User: The target is a bacterial protein containing a pirin N-terminal domain.

Target sequence: MNSLSARLPDNTRRISHSTRGHGHGPIVRLMSPSDFGRLLKPFVFLDLFETDLRLFGSMPLHPHSGIATITVITEGNLRFDDPDSGTGLIGYGGVEWMRAGAGVWHGKELSAGTSSRVQGFQLWIALPAALELAPVDSQYLEADAMPHAGPARVILGEYQDVRSPVRAPSGITYLLVTLAAGQRWEYQPPAGHEVLWLSVSRGTLRSPEPILEGELVAFEPGNGALTLEAGDQGDAVFVLGSAVPHPHELKMGSYSVHTSMQALNTGEANIQRLGERLRAQSSPESGTRSTPIYK

Starting minibinder, 78 residues: MEKYIKKGFMAYLQSVPDPEEKTAEEIARHVLNAAEILGKEDFDDELLDQDPEEVIETVAEGLKEGKTPEEIAEKFKK

Backbone model:
């Protein structure tokens, strides 16, 4: 009898796919809309980054539409400076949330924090049709504003009656988790969360197959719980996402992901218009300065 | 010029959903677009004095040669 006492529920999730991603300098791209993002919709993009931001000053402006971006930090911190959110640090358990919606250029609100290095994940979610052209909405929250349940910090959605203050679409759960060496943890996805994945930034896990540092794994669709155990050599740090499957085929543009060609054309046009206005406003003659978030 | 090309690559990677599906010329255009906006924000008109097609060609050729963003940006170092 193969571990009867450790027997999992009948519909226990199994690993269906794994990847170590592709490197791009300080970034490993683990998921993009044309590969794992097709499988894991509404999760369409995941980068694991590790860098020394002291060399850059601030993050460069860049555009999005149709998605929301979520940054979580696994080691070190980033500084945020936003007129509405104030100034602070995003470390382990803190979050940057940016719903791009109809279009945005952003990045300068983030800069190097107090650590010499930073490691974290940037996730994109595809927005539901009702929100993909909505106004920009951003939240920069320090860790003490973010709730947790046991070893899990709830970044998006809800887990064990703990609800994130982030204004994400319904049907999505995103967790930042640390398990101590040898710690066992069970995740029961909310009803309908047939999409399930995780990615490890430090240490190892078993379920029961090994999941290594730097891997992203996707699980087969189903309703079953996921049982994880951290390796015995140290803590395991990972992010976990589960969601109701996104019902639309993704439409991709130069800077955006949308549910239809009409929405895509609108979002891309908005990005272009905003970019042209940025070029015009940044002039020595006017003395005009760009904002950290341009919408 | 070098710093704006570096930051242009960073902006490209953070904003373009499928970088693997772009030609070297398409990537170079995204990089230059971002670099020009960043230069304008600093009130640095050096990029505005450059022939954009020459910048695109330099970046694209570096990508076709398998050079890193850092190596490509160094081609613009004074």
């Amino acid at each position: 009898m193969n571990s009867l006492s450790a027997r999992l529920p009948d519909n226990t999730r199994r690993i269906s796919h794994s990847t170590r991603g592709h490197g791009h300098g300080p970034i490993v791209r683990l998921m993009s809309p044309s590969d794992f993002g097709r499988l894991l919709k509404p999760f369409v993009f995941l980068d694991l980054f590790e860098t020394d931001l002291r060399l850059f000053g601030s993050m460069p402006l860049h555009p999005h539409s149709g998605i929301a971006t979520i940054t979580v930090i696994t080691e070190g911190n980033l500084r945020f400076d936003d007129p509405d959110s104030g100034t602070g640090l995003i470390g382990y358990g803190g979050v940057e949330w940016m719903r791009a919606g109809a279009g945005v250029w952003h990045g300068k609100e983030l800069s190097a924090g107090t650590s010499s290095r930073v490691q974290g994940f940037q996730l994109w979610i595809a927005l539901p049709a009702a929100l993909e052209l909505a106004p920009v909405d951003s939240q920069y929250l320090e860790a003490d504003a973010m709730p947790h349940a046991g070893p899990a910090r709830v970044i998006l959605g809800e887990y064990q009656d703990v609800r994130s203050p982030v204004r994400a679409p319904s049907g999505i759960t995103y967790l930042l988790v640390t398990l101590a060496a040898g710690q066992r943890w069970e995740y029961q996805p909310p009803a309908g969360h047939e999409v399930l994945w995780l990615s490890v930034s430090r240490g190892t896990l078993r379920s029961p197959e090994p999941i290594l540092e730097g891997e992203l794994v996707a699980f087969e669709p189903g309703n079953g719980a996921l049982t994880l155990e951290a390796g015995d050599q140290g803590d395991a740090v990972f992010v976990l996402g589960s969601a109701v499957p996104h019902p639309h085929e993704l439409k991709m543009g130069s800077y955006s992901v949308h549910t239809s060609m009409q929405a895509l054309n609108t979002g891309e046009a908005n990005i272009q218009r905003l970019g042209e206005r940025l070029r015009a406003q940044s002039s020595p003659e006017s003395g005009t300065r760009s904002t950290p978030i341009y919408k | 010029m070098e710093k704006y090309i570096k930051k242009g690559f960073m902006a490209y990677l953070q904003s373009v959903p499928d970088p693997e599906e772009k030609t070297a010329e398409e990537i170079a255009r995204h990089v230059l677009n971002a670099a020009e906006i960043l230069g304008k924000e600093d009130f640095d008109d050096e990029l505005l004095d450059q022939d954009p097609e020459e910048v695109i060609e330099t970046v694209a050729e570096g990508l076709k040669e398998g050079k890193t963003p850092e190596e490509i940006a160094e081609k613009f170092k004074k």

What does the site look like?

Model: It spans target strands bearing His24, Pro63 and Trp105, loops bearing Pro60, Lys108 and Tyr255, and a helix bearing Arg279. The binder meets it mainly with its first two helices and the loop between them. Every structure and binding verdict here is a prediction from modelling, not a measurement.

User: Each round makes replacements in the incumbent, the best binder so far. The first is proline 19 to tyrosine with glutamate 41 to aspartate. Pro19 grazes target Arg29; Glu41 touches target Leu61, salt-bridges Lys108 and hydrogen-bonds to Ser290. What would you expect?

Model: Probably much weaker binding. No reliable pose emerges. Aspartate may fall short of glutamate's partners, or tyrosine may disturb the loop.

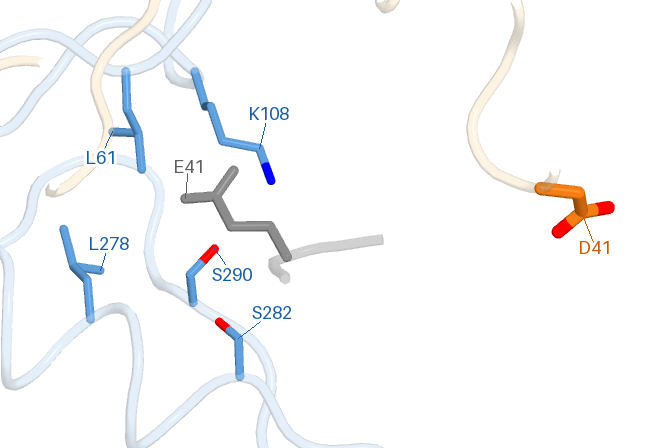
Glutamate 41 to aspartate near target Leu61, Lys108 and Ser290, overlaid on the earlier pose, with the old side chain gray, the new orange and target residues blue. Each close-up shows one of several predicted models, with close polar atoms joined by dashes; the text goes by what most predictions agree on, which may be fewer bonds.

User: Does alanine 34 to leucine with glutamate 41 to asparagine improve or worsen binding? Ala34 has no lasting contact, and Glu41 still pairs with target Lys108.

Model: The prediction improves, making this the incumbent. Leu34 packs against target Pro63, Trp105 and Tyr255, while Asn41 hydrogen-bonds to Lys108. Covering that hydrophobic patch plausibly helps, though neither replacement is tested alone.

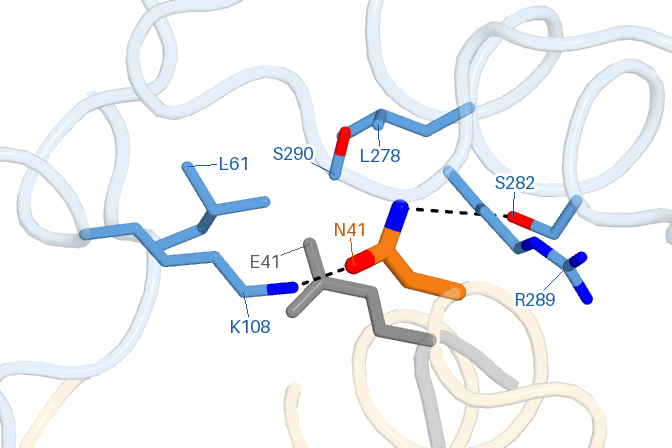
Glutamate 41 to asparagine near target Leu61 and Lys108.

User: Consider aspartate 18 to glutamine with lysine 40 to leucine. Asp18 hydrogen-bonds to target Ser32 and Ser34 and touches Met252. Lys40 lies against target Arg279, its backbone bonding to Ser282. Does binding rise, fall or hold?

Model: Predicted binding falls sharply, with no trustworthy placement. Losing aspartate's compact hydrogen bonding could explain it, but leucine may share the blame.

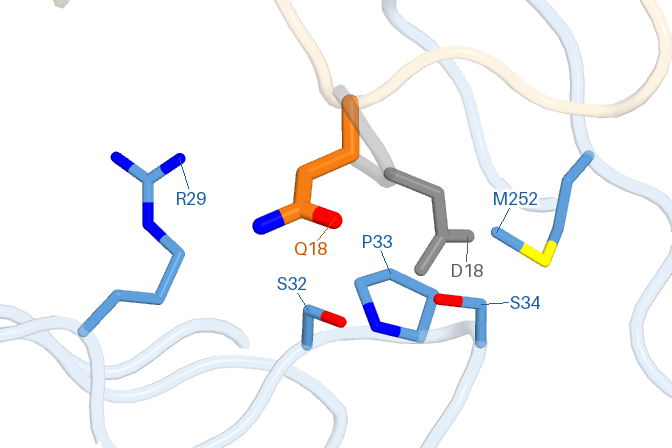
Aspartate 18 to glutamine near target Ser32, Ser34 and Met252.

User: Is valine 16 to isoleucine with phenylalanine 43 to leucine expected to increase affinity? Val16 touches target Tyr255, and Phe43 rests on target Ser282, Ser283 and Pro284.

Model: No, a decrease is expected. Ile16 keeps Tyr255 and adds a backbone hydrogen bond to target Arg29, but Leu43 finds no stable partner. The missing ring seems the likelier cause.

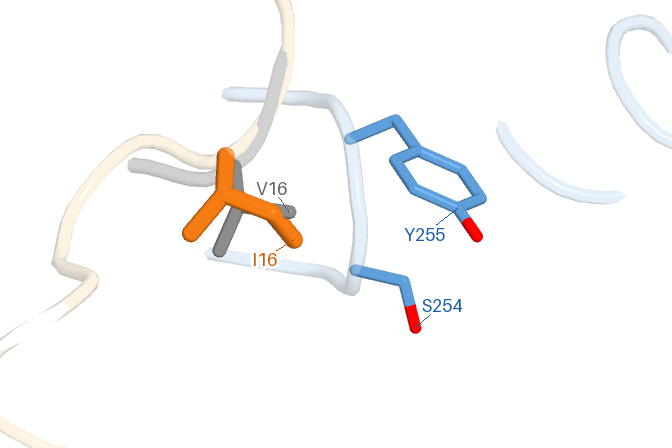
Valine 16 to isoleucine near target Ser254 and Tyr255.

User: Is proline 17 to leucine with proline 19 to glutamate beneficial, detrimental or neutral? Pro17 nestles among target Pro33, Trp124, Tyr255 and Val257; Pro19 only brushes Arg29.

Model: Strongly detrimental in the model, which cannot place the binder with confidence. Removing both prolines may loosen its loop.

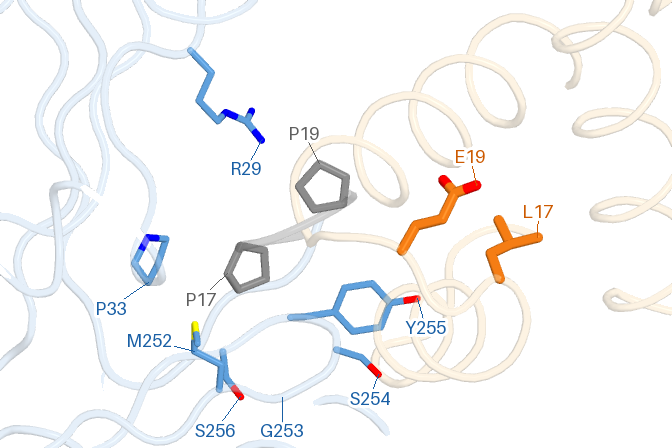
Proline 17 to leucine and proline 19 to glutamate near target Arg29, Pro33 and Tyr255, overlaid on the earlier pose.

User: Which way does methionine 10 to phenylalanine shift affinity? Met10 touches target Pro60.

Model: Likely upward, and it becomes the incumbent. Phe10 reaches target Pro26, Phe56 and Met59 as well as Pro60. A broad, rigid ring probably suits this nonpolar surface better than a flexible chain.

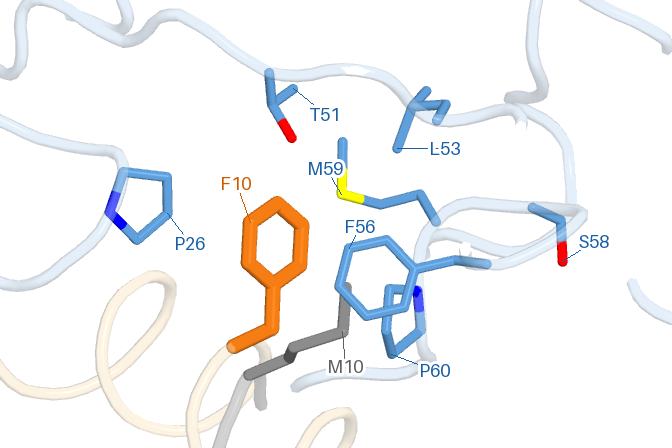
Methionine 10 to phenylalanine near target Pro26, Phe56, Met59 and Pro60.

User: What would you expect from proline 19 to leucine with lysine 40 to arginine? Pro19 skims target His24 and Arg29, and Lys40 lies along Arg279.

Model: Probably stronger binding, so both carry forward. Leu19 packs on His24, while Arg40 stays against Arg279 and hydrogen-bonds to its backbone. Either could supply the gain, which comes despite Phe10 leaving target Pro26.

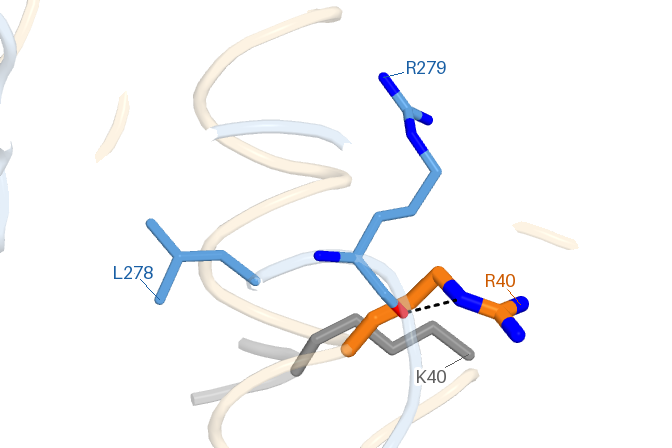
Lysine 40 to arginine near target Leu278 and Arg279.

User: Does glutamate 21 to aspartate with leucine 34 to phenylalanine help or hurt? Glu21 hardly reaches target Ser34; Leu34 now sits on target Trp105 and Tyr255.

Model: Neither; the prediction is about level, and the incumbent stays. Asp21 makes no persistent contact, while Phe34 covers Trp105, Tyr255 and Pro63. The patch apparently accepts either hydrophobic side chain.

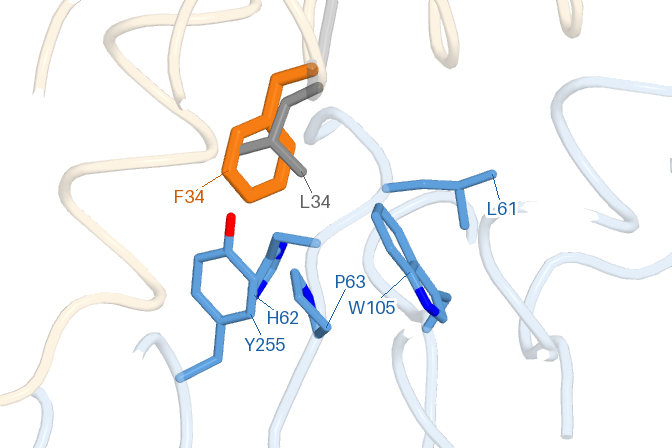
Leucine 34 to phenylalanine near target Pro63, Trp105 and Tyr255.

User: Consider tyrosine 12 to histidine, where Tyr12 leans on target Tyr255. Does it raise, lower or preserve binding?

Model: It lowers predicted binding greatly, leaving no convincing pose. The smaller, more polar ring may pack poorly against Tyr255 or give the binder's own fold less support.

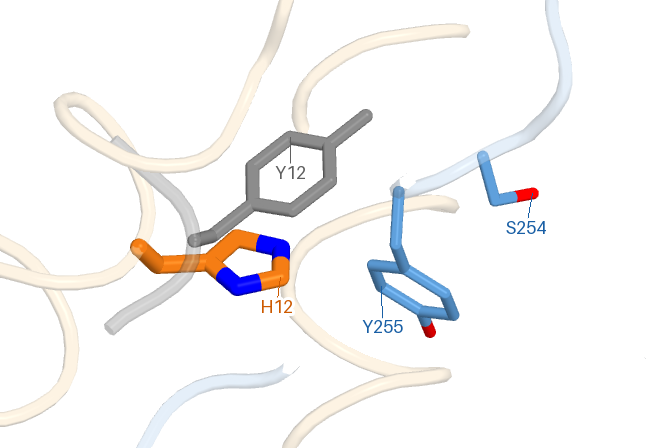
Tyrosine 12 to histidine near target Ser254 and Tyr255.

User: Is alanine 11 to serine expected to increase affinity? Ala11 lightly touches target Pro60, Leu61 and His62.

Model: No real change is expected, so alanine stays. Ser11 hydrogen-bonds to the Leu61 backbone, perhaps only repaying the cost of taking its hydroxyl out of water.

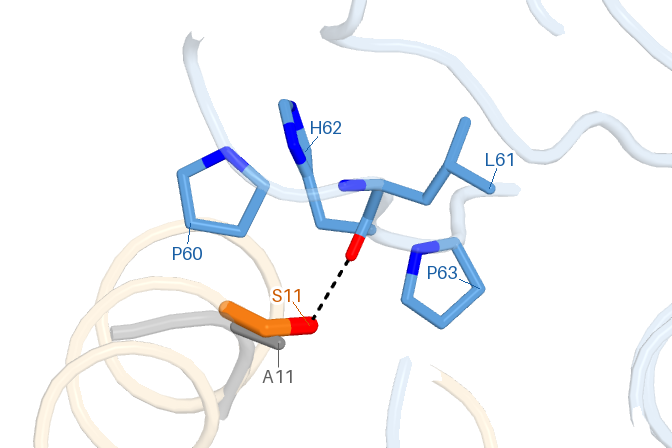
Alanine 11 to serine near target Pro60, Leu61 and His62.

User: Choose a label for alanine 11 to arginine with leucine 13 to glutamine. Ala11 has those same light contacts. Leu13 packs on target His24 and Ile27, its backbone bonding to Arg29.

Model: Predicted to be severely detrimental, with the binder's position left uncertain. Arginine may not fit where alanine and serine do, and glutamine gives up a hydrophobic side chain; their effects cannot be separated.

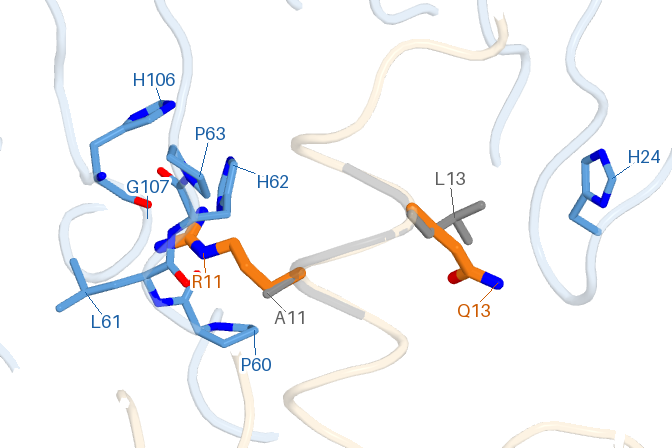
Alanine 11 to arginine and leucine 13 to glutamine near target His24, Pro60 and His62, overlaid on the earlier pose.

User: Predict the direction for glutamate 20 to phenylalanine. Glu20 touches target His22 and hydrogen-bonds to His24.

Model: Downward; affinity likely drops. Phe20 packs against both histidines but loses the hydrogen bond, suggesting a polar partner suits them better.

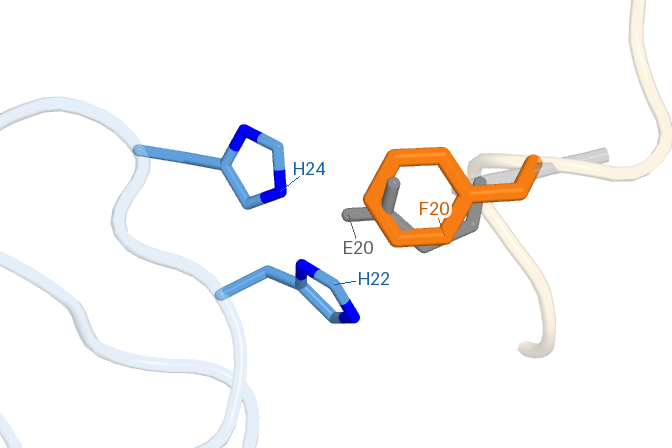
Glutamate 20 to phenylalanine near target His22 and His24.

User: What might leucine 34 to lysine with aspartate 45 to glutamine do? Leu34 covers target Trp105 and Tyr255, while Asp45 has no regular target partner.

Model: Probably weaken binding drastically; no dependable complex appears. Burying a charge on that aromatic patch is the likelier problem, though Gln45 could contribute.

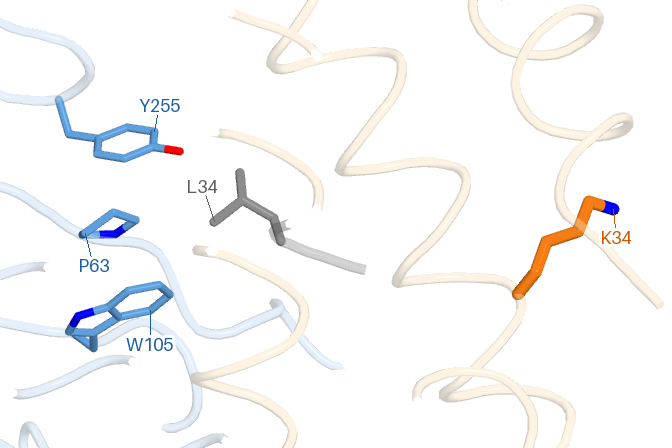
Leucine 34 to lysine near target Pro63, Trp105 and Tyr255, overlaid on the earlier pose.

User: Does serine 15 to asparagine improve or worsen binding? Ser15 hydrogen-bonds to the backbone of target Pro63 and touches Pro63 and Tyr255.

Model: It worsens the prediction greatly. Asn15 hydrogen-bonds to target His62 and His64 instead, while binder Leu13 loses target Ile27 and binder Gln14 loses His62. The larger side chain seems to disturb how the helix sits.

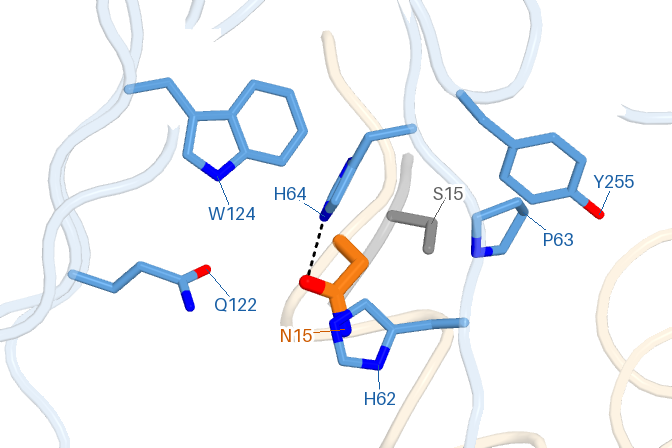
Serine 15 to asparagine near target His62, Pro63, His64 and Tyr255.

User: Consider aspartate 18 to glutamate with glutamate 21 to alanine. Asp18 now rests on target Met252, and Glu21 grazes Ser34. Does binding rise, fall or hold?

Model: Modelled binding falls steeply, without a credible pose. Both longer side chains tried at 18 accompany large losses, hinting that length matters, but neither comes alone.

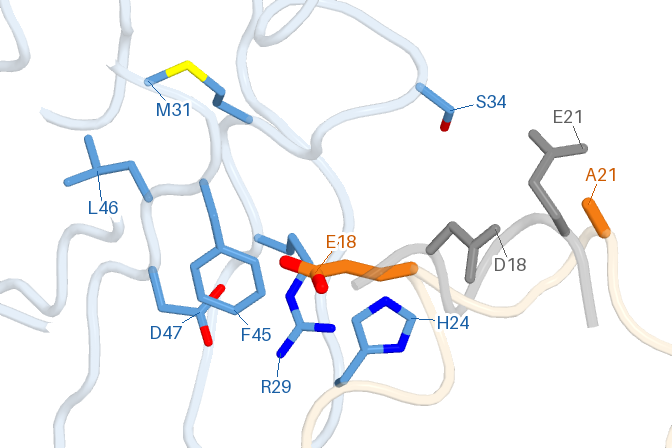
Aspartate 18 to glutamate and glutamate 21 to alanine near target Arg29 and Ser34, overlaid on the earlier pose.

User: Is proline 17 to leucine by itself expected to increase affinity? Pro17 contacts target Pro33, Trp124, Met252, Tyr255 and Val257.

Model: No, a large decrease is expected, and the pose is unresolved. This replacement alone could therefore account for the earlier loss when both prolines change. Proline's ring probably both fits the pocket and shapes the loop.

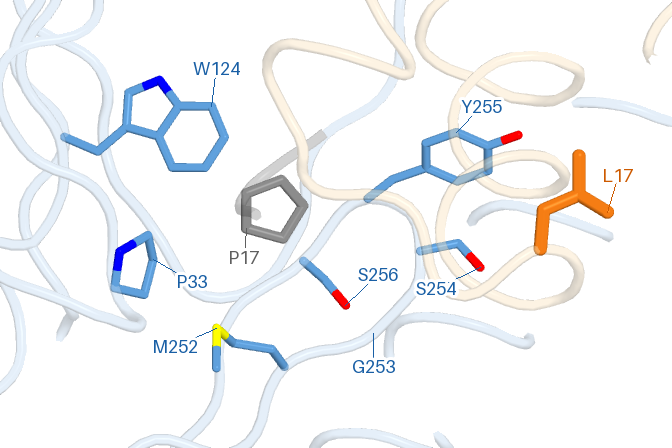
Proline 17 to leucine near target Pro33, Trp124 and Tyr255, overlaid on the earlier pose.

User: Which design comes out best?

Model: The incumbent from round seven, carrying Phe10, Leu19, Leu34, Arg40 and Asn41. Its modelled interface is confident, and it is predicted to bind far better than the start.

Final sequence: MEKYIKKGFFAYLQSVPDLEEKTAEEIARHVLNLAEILGRNDFDDELLDQDPEEVIETVAEGLKEGKTPEEIAEKFKK

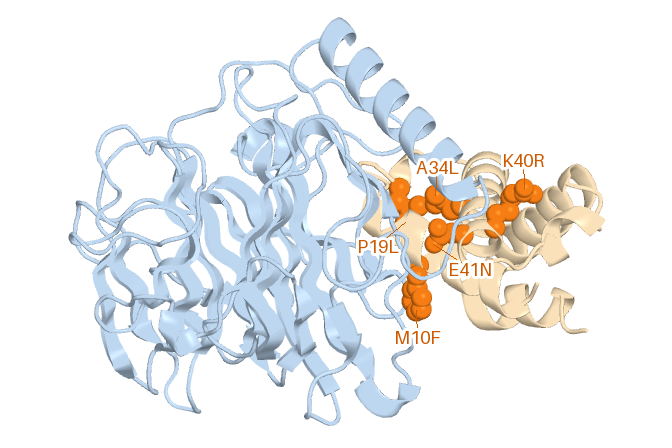
The final complex, with the target pale blue, the binder pale orange and side chains differing from the start as orange spheres.

User: What does this target want from a binder?

Model: The predictions favor close packing around target Tyr255: binder Tyr12, a small hydrogen-bonding Ser15, Pro17, and leucine or phenylalanine at 34, which also covers target Trp105. They favor binder Phe10 against target Pro60 and binder Glu20 bonding to target His24.

With less certainty, because the evidence comes from paired replacements, they favor binder Leu13 and Leu19 against target His24, a short Asp18, Arg40 along target Arg279, Asn41 by target Lys108, and an aromatic ring at 43. Binder Asn33, Glu36 and Ile37 also meet Arg279 but go untested.

The predictions argue against losing Pro17, shrinking the ring at 12, enlarging Ser15 or making 20 nonpolar, and more tentatively against bulk at 11, extra length at 18 or a charge at 34.